Mutations in a minibinder against the phosphatase PrpC

The target was the serine/threonine protein phosphatase PrpC from Rhodovulum.

Target sequence: MPTGADLRLDAATGIGQGRREHQEDAIIADFTIGGEIGLAVLGDGMGGHAAGDVASRIVVTEVFSELKLQSDDPDRFARHAPGILRAAAREANGCIADHVRSHAETGGMGTTLVALAVARDRLFWVSVGDSPLFLFRDGQLHQINEDHSLAPQIDGMVRMGLLSAEEARTHPDRNCLTSALTGAEIGQIDCPDRPVDLAVGDIIVAASDGLTFIARDRIRAILSEYRRRTSAEIANALFSELEALGDPEQDNVCFTVIRVVARGWTPGVQPRRPAQPAPADRPRPRPDLAAARQRAGARRWAIPLPIRALFNLGKRAQ

Starting binder sequence: MSAEEQVIELLKKASPYEQIFIIAMVKDGANAEFWFMQMSEESRKRYKPLYEKLKKLIDEELKKQ

All structures and binding effects described here were predicted by computation, not measured in a laboratory.

1. The first variant changed binder Met39 to Gln and Ser40 to Asn. Met39 lay against target Asp173 and Cys176, and the Ser40 backbone hydrogen-bonded to Asp173. Relative to the parent sequence (the best design so far), the predicted effect was strongly negative. No reliable pose emerged; this loop may need its nonpolar methionine, its compact serine, or both.

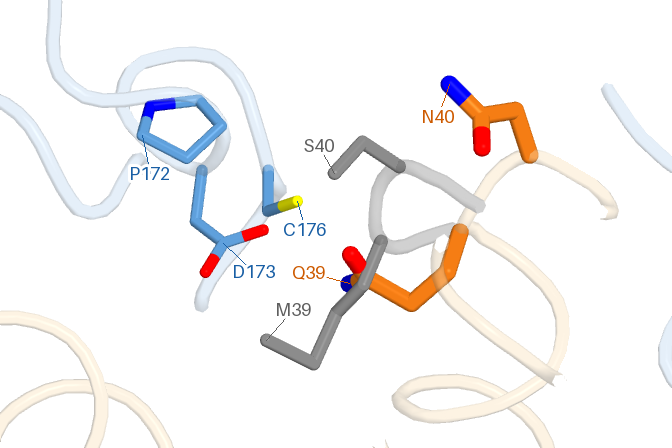
Met39 to Gln and Ser40 to Asn, with old side chains gray, new ones orange, and target Asp173 and Cys176 blue. In every panel, a dashed line is a polar contact in that particular model; a bond that most other predictions lack is treated as absent in the text.

2. Val7 to Leu was paired with Gln19 to Leu. Val7 touched target Ile307 and Phe311, while Gln19 grazed Gln153, Met157 and Ile303. The pair was predicted to weaken binding. The binder's placement was uncertain, leaving the cause unexplained.

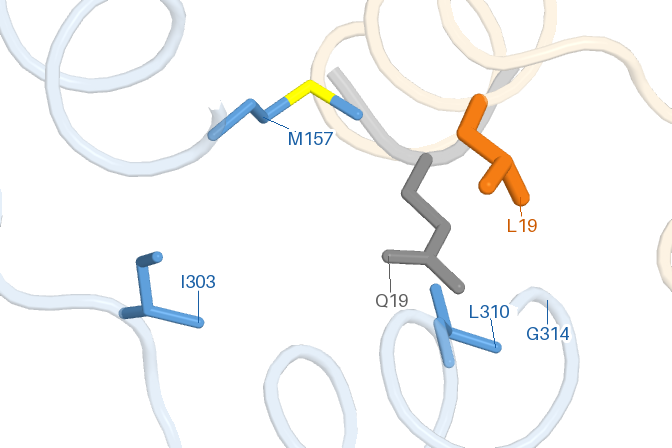
Gln19 to Leu, with target Met157 and Ile303.

3. Gly29 to Ile altered a loop residue without a steady target contact, and Ser43 to Arg replaced a hydrogen-bond partner of target Asp173. Predicted binding weakened greatly, with no dependable pose. Lost loop flexibility or crowding near Asp173 could have been responsible.

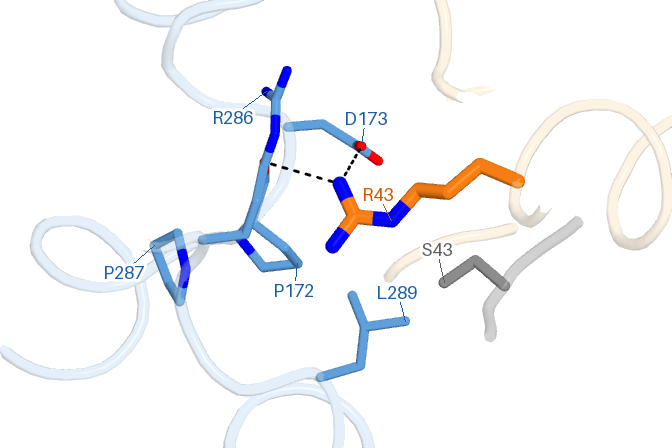
Ser43 to Arg, with target Pro172, Asp173 and Arg286.

4. Glu4 to Trp came with Val7 to Arg. Both old residues touched target Ile307 and Phe311, and Glu4 formed a salt bridge with Arg308. The predicted effect was negative and large. No pose could be trusted, but arginine plausibly suited this hydrophobic patch poorly.

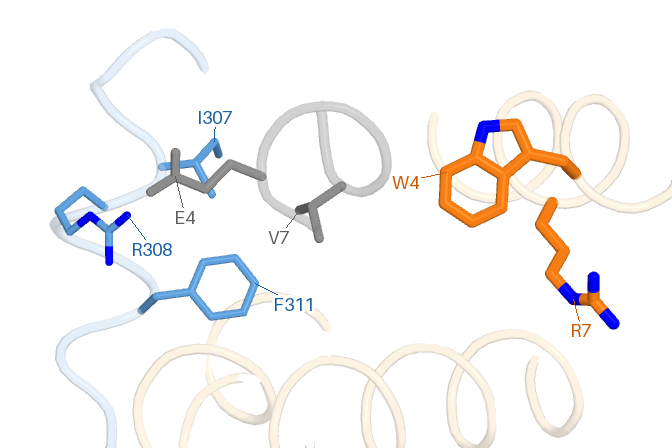
Glu4 to Trp and Val7 to Arg, overlaid on the parent pose with target Ile307, Arg308 and Phe311.

5. Ile8 to Glu and Lys27 to Glu added two acidic groups. Ile8 rested on target Ile307, while Lys27 brushed Gln188, Trp301, Leu310 and Leu313. Binding was predicted to weaken. Without a credible pose, the contacts offered no explanation, and neither mutation could be singled out.

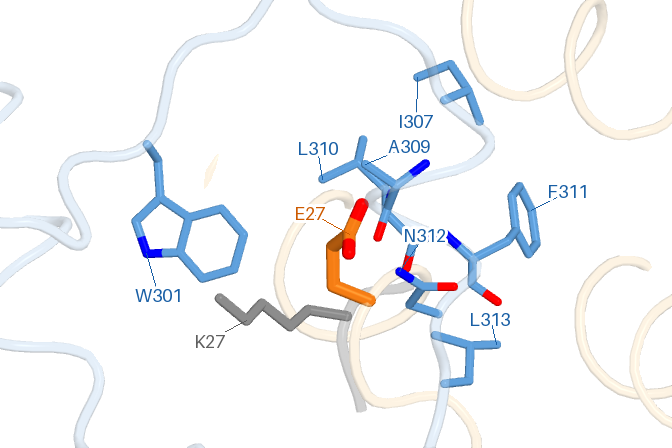
Lys27 to Glu, overlaid on the parent pose with target Trp301, Leu310 and Leu313.

6. Glu4 to Thr replaced the salt-bridge partner of target Arg308, and Phe34 to Arg replaced a ring lying among target Met46, Gly110, Ala180 and Thr182. A strongly negative effect was predicted. The pose was unresolved, though burying a charge in that largely nonpolar site would probably be costly.

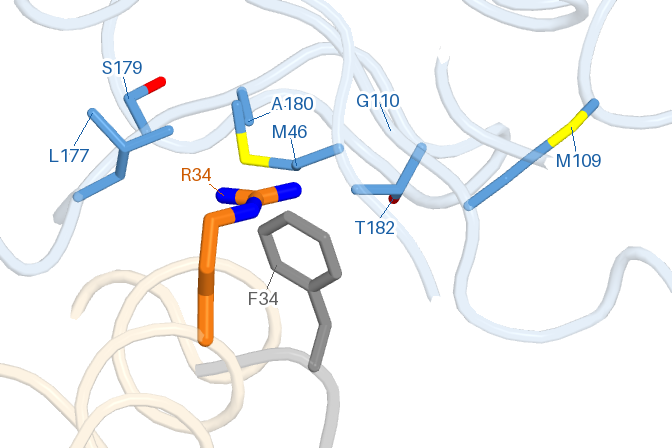
Phe34 to Arg, overlaid on the parent pose with target Met46, Gly110, Ala180 and Thr182.

7. Ala3 to Met lengthened a side chain that touched target Phe311. Predicted binding was essentially unchanged, so the parent sequence stayed. Methionine found no steady partner, and binder Glu4 lost some contact with target Arg308. Extra length alone apparently offered little.

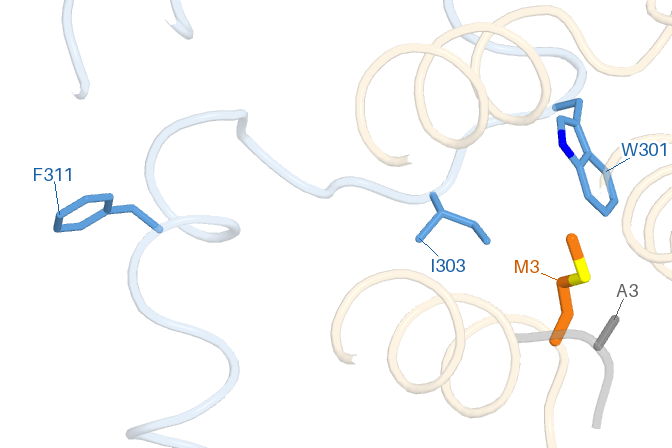
Ala3 to Met, with target Trp301, Ile303 and Phe311.

8. Glu4 to Tyr accompanied Ile20 to Glu. Glu4 contacted target Ile307, Arg308 and Phe311, while Ile20 nestled among Leu150, Gln153, Ile154 and Met157. The predicted effect was negative. No convincing pose resulted, but a carboxylate likely fitted badly among Ile20's mostly hydrophobic neighbors.

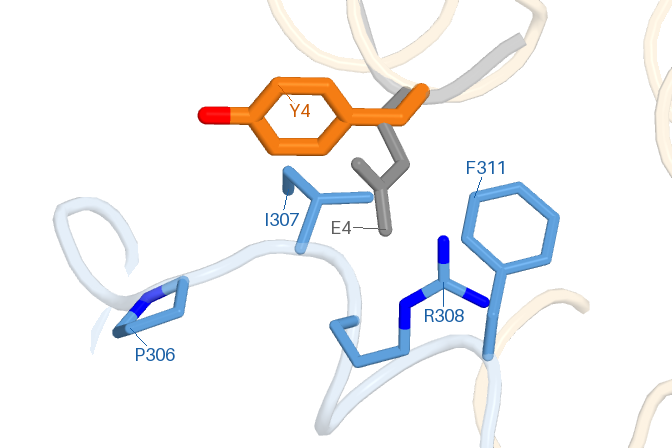
Glu4 to Tyr, overlaid on the parent pose with target Ile307, Arg308 and Phe311.

9. Trp35 to Phe shrank a ring in the third helix that touched target Leu150 and hydrogen-bonded to the Leu177 backbone. This mutation was predicted to strengthen binding greatly, and the variant became the parent sequence. Phe35 gave up the hydrogen bond, kept Leu150 and gained target Cys176. The smaller ring's fit apparently outweighed the lost bond.

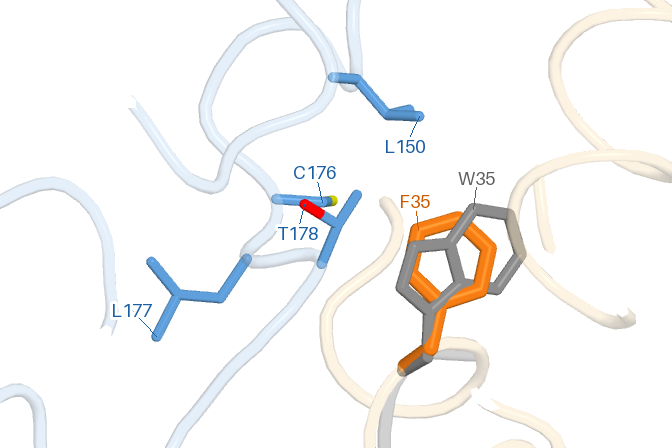
Trp35 to Phe, with target Leu150, Cys176 and Leu177.

10. Ile20 to Asn and Asp28 to Asn changed the second helix, where Ile20 met target Leu150, Ile154 and Met157, and Asp28 met Gly187. Predicted binding weakened sharply. The binder shifted, bringing Asn20 to target Trp301 and Asn28 to target Thr178, while contacts with target Leu163 and Ile307 were lost. As in variant 8, a hydrophobic anchor had probably been removed.

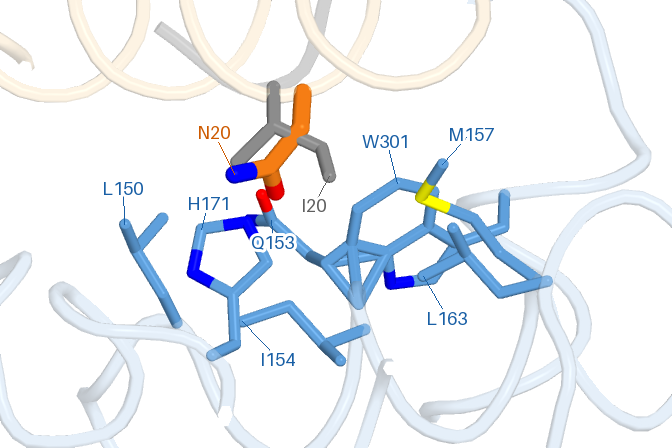
Ile20 to Asn, with target Leu150, Ile154, Met157 and Trp301.

11. Ala3 to Tyr enlarged a neighbor of target Phe311, and Ser15 to Asp changed a loop residue without a lasting target contact. The predicted effect was positive, and both mutations were carried forward. Tyr3 lay on Phe311, binder Asp15 and Pro16 reached target Trp301, and binder Gln19 hydrogen-bonded to the target Ala302 backbone. Aromatic packing or a better-seated loop may have helped, even though binder Glu4 lost its salt bridge.

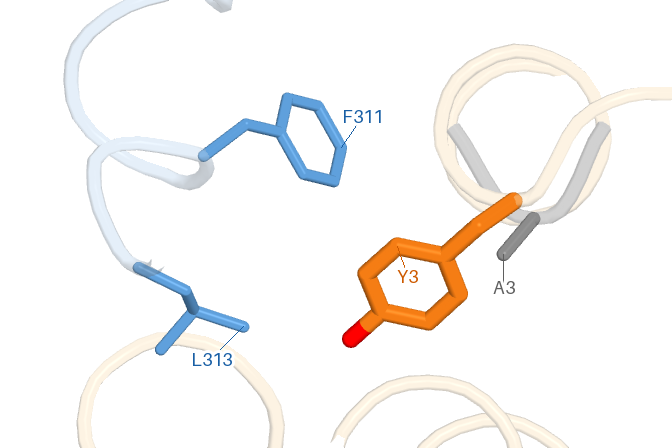
Ala3 to Tyr, with target Phe311 and Leu313.

12. Pro16 to Ile altered the start of the second helix, against target Leu162, Leu163 and Trp301. It was predicted to weaken binding. Ile16 kept those partners and added Met157, but binder Asp15 lost Trp301 and binder Gln19 lost its hydrogen bond. Proline's rigidity probably held its neighbors in place.

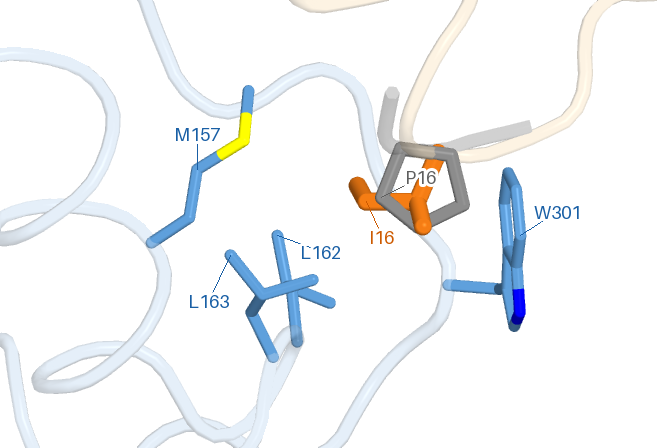
Pro16 to Ile, with target Met157, Leu162, Leu163 and Trp301.

13. Gln19 to Ala removed the amide bonded to the target Ala302 backbone. The predicted effect was roughly neutral, and Gln19 was retained. Binder Ala19, Leu11 and Ile23 now touched target Trp301, while binder Asp15 and Pro16 left it. The new packing may have offset the losses.

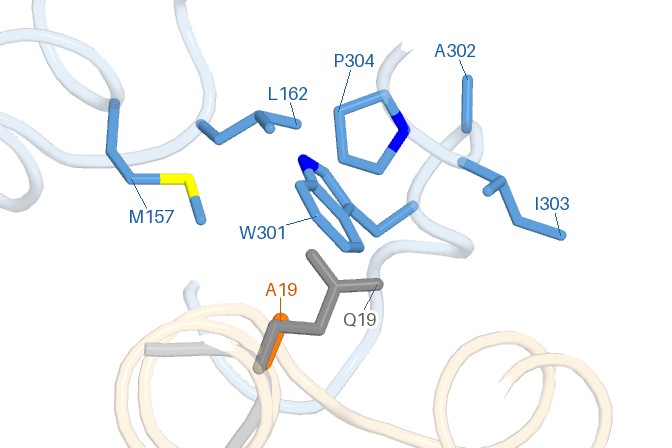
Gln19 to Ala, with target Trp301 and Ala302.

14. Tyr17 to Phe was combined with Gln19 to His. Tyr17 sat against target Leu163 and His171, and Gln19 bonded to target Ala302. A negative effect was predicted. Both positions kept those contacts, adding target Glu167 and Met157 respectively, but binder Asp15, Pro16 and Ile23 lost packing. Those losses perhaps outweighed the local gains.

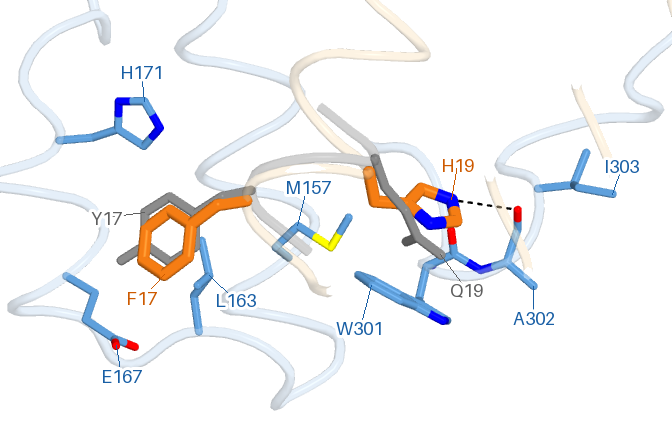
Tyr17 to Phe and Gln19 to His, with target Met157, Glu167, His171 and Ala302.

15. Ile8 to Val shortened a residue on target Ile307, and Phe34 to Tyr added a hydroxyl to the ring among target Met46, Gly108, Gly110, Ala180 and Thr182. Together they were predicted to weaken binding. Val8 still reached Ile307, but Tyr34 lost Met46 and Ala180, suggesting that the hydroxyl displaced the ring.

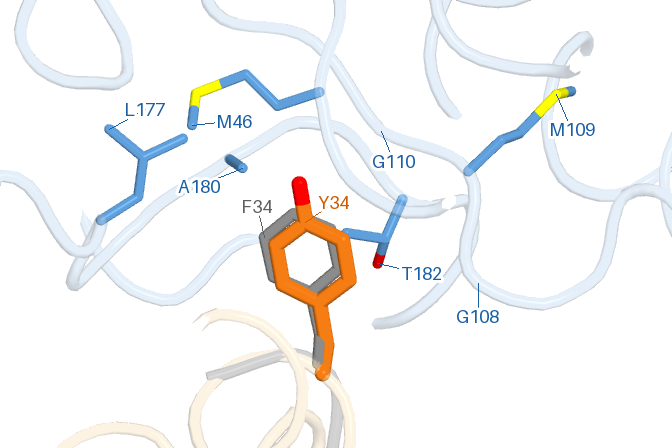
Phe34 to Tyr, with target Met46, Gly110, Ala180 and Thr182.

16. Ile8 to Glu, beside target Ile307, was joined by Asp28 to Ala. Asp28 only skimmed target Thr178, Ser179, Glu185 and Gly187. The variant was predicted to strengthen binding and became the parent sequence. Glu8 kept Ile307, Ala28 settled on Thr178, and binder Lys27 engaged target Gln188 and Leu310. Removing a negative charge near Glu185 may have helped, although neither mutation was tested alone. Glu8, also present in variant 5, was at least tolerated here.

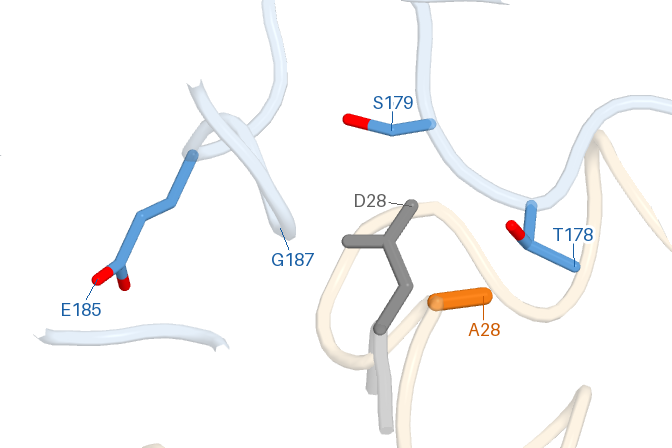
Asp28 to Ala, with target Thr178, Ser179, Glu185 and Gly187.

17. Lys27 to His and Ala28 to Leu changed adjacent residues, the first touching target Gln188 and Leu310, the second Thr178. The predicted effect was strongly negative. His27 kept Gln188 but lost Leu310, Leu28 stayed on Thr178, and binder Ile23 and Ala30 lost packing. Histidine may have lacked lysine's reach, or leucine may have been too bulky.

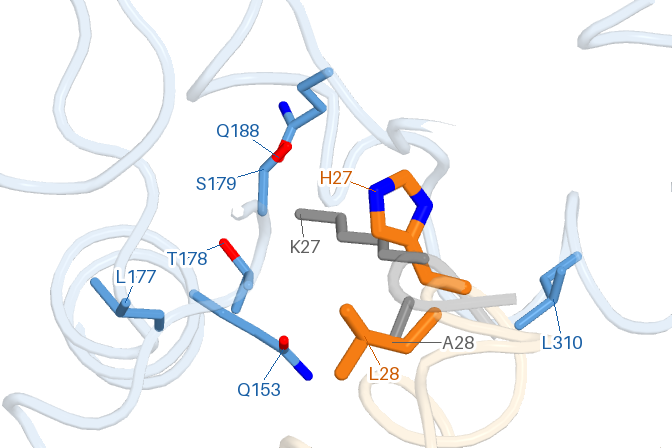
Lys27 to His and Ala28 to Leu, with target Thr178, Gln188 and Leu310.

Variant 16 was the best overall, with far stronger predicted binding than the start. It carried Ala3 to Tyr, Ile8 to Glu, Ser15 to Asp, Asp28 to Ala and Trp35 to Phe.

Final binder sequence: MSYEEQVEELLKKADPYEQIFIIAMVKAGANAEFFFMQMSEESRKRYKPLYEKLKKLIDEELKKQ

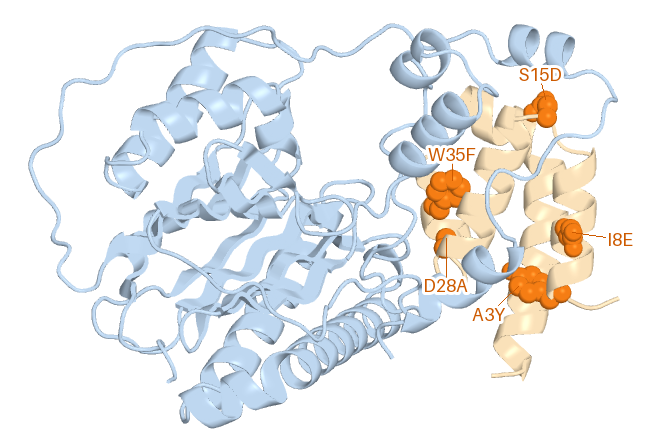
The final complex, with the target pale blue, the binder pale orange and side chains that differ from the start as orange spheres.

Against PrpC, the predictions favored a hydrophobic center: binder Ile20 on the target helix bearing Leu150, Ile154 and Met157, binder Phe34 on target Met46 and Ala180, and binder Phe35 on target Leu150 and Cys176. Phenylalanine over tryptophan at 35 and proline over isoleucine at 16 were the clearest preferences, because single mutations isolated them.

Around that center, paired mutations more tentatively favored binder Tyr3 and Val7 against target Phe311, a long lysine at 27 beside a small alanine at 28, and binder Met39, Ser40 and Ser43 around target Asp173. Position 8 tolerated glutamate, and position 19 tolerated alanine. The predictions argued against polar or charged groups at 20 and 34, and against bulkier side chains at 7, 28 and 43.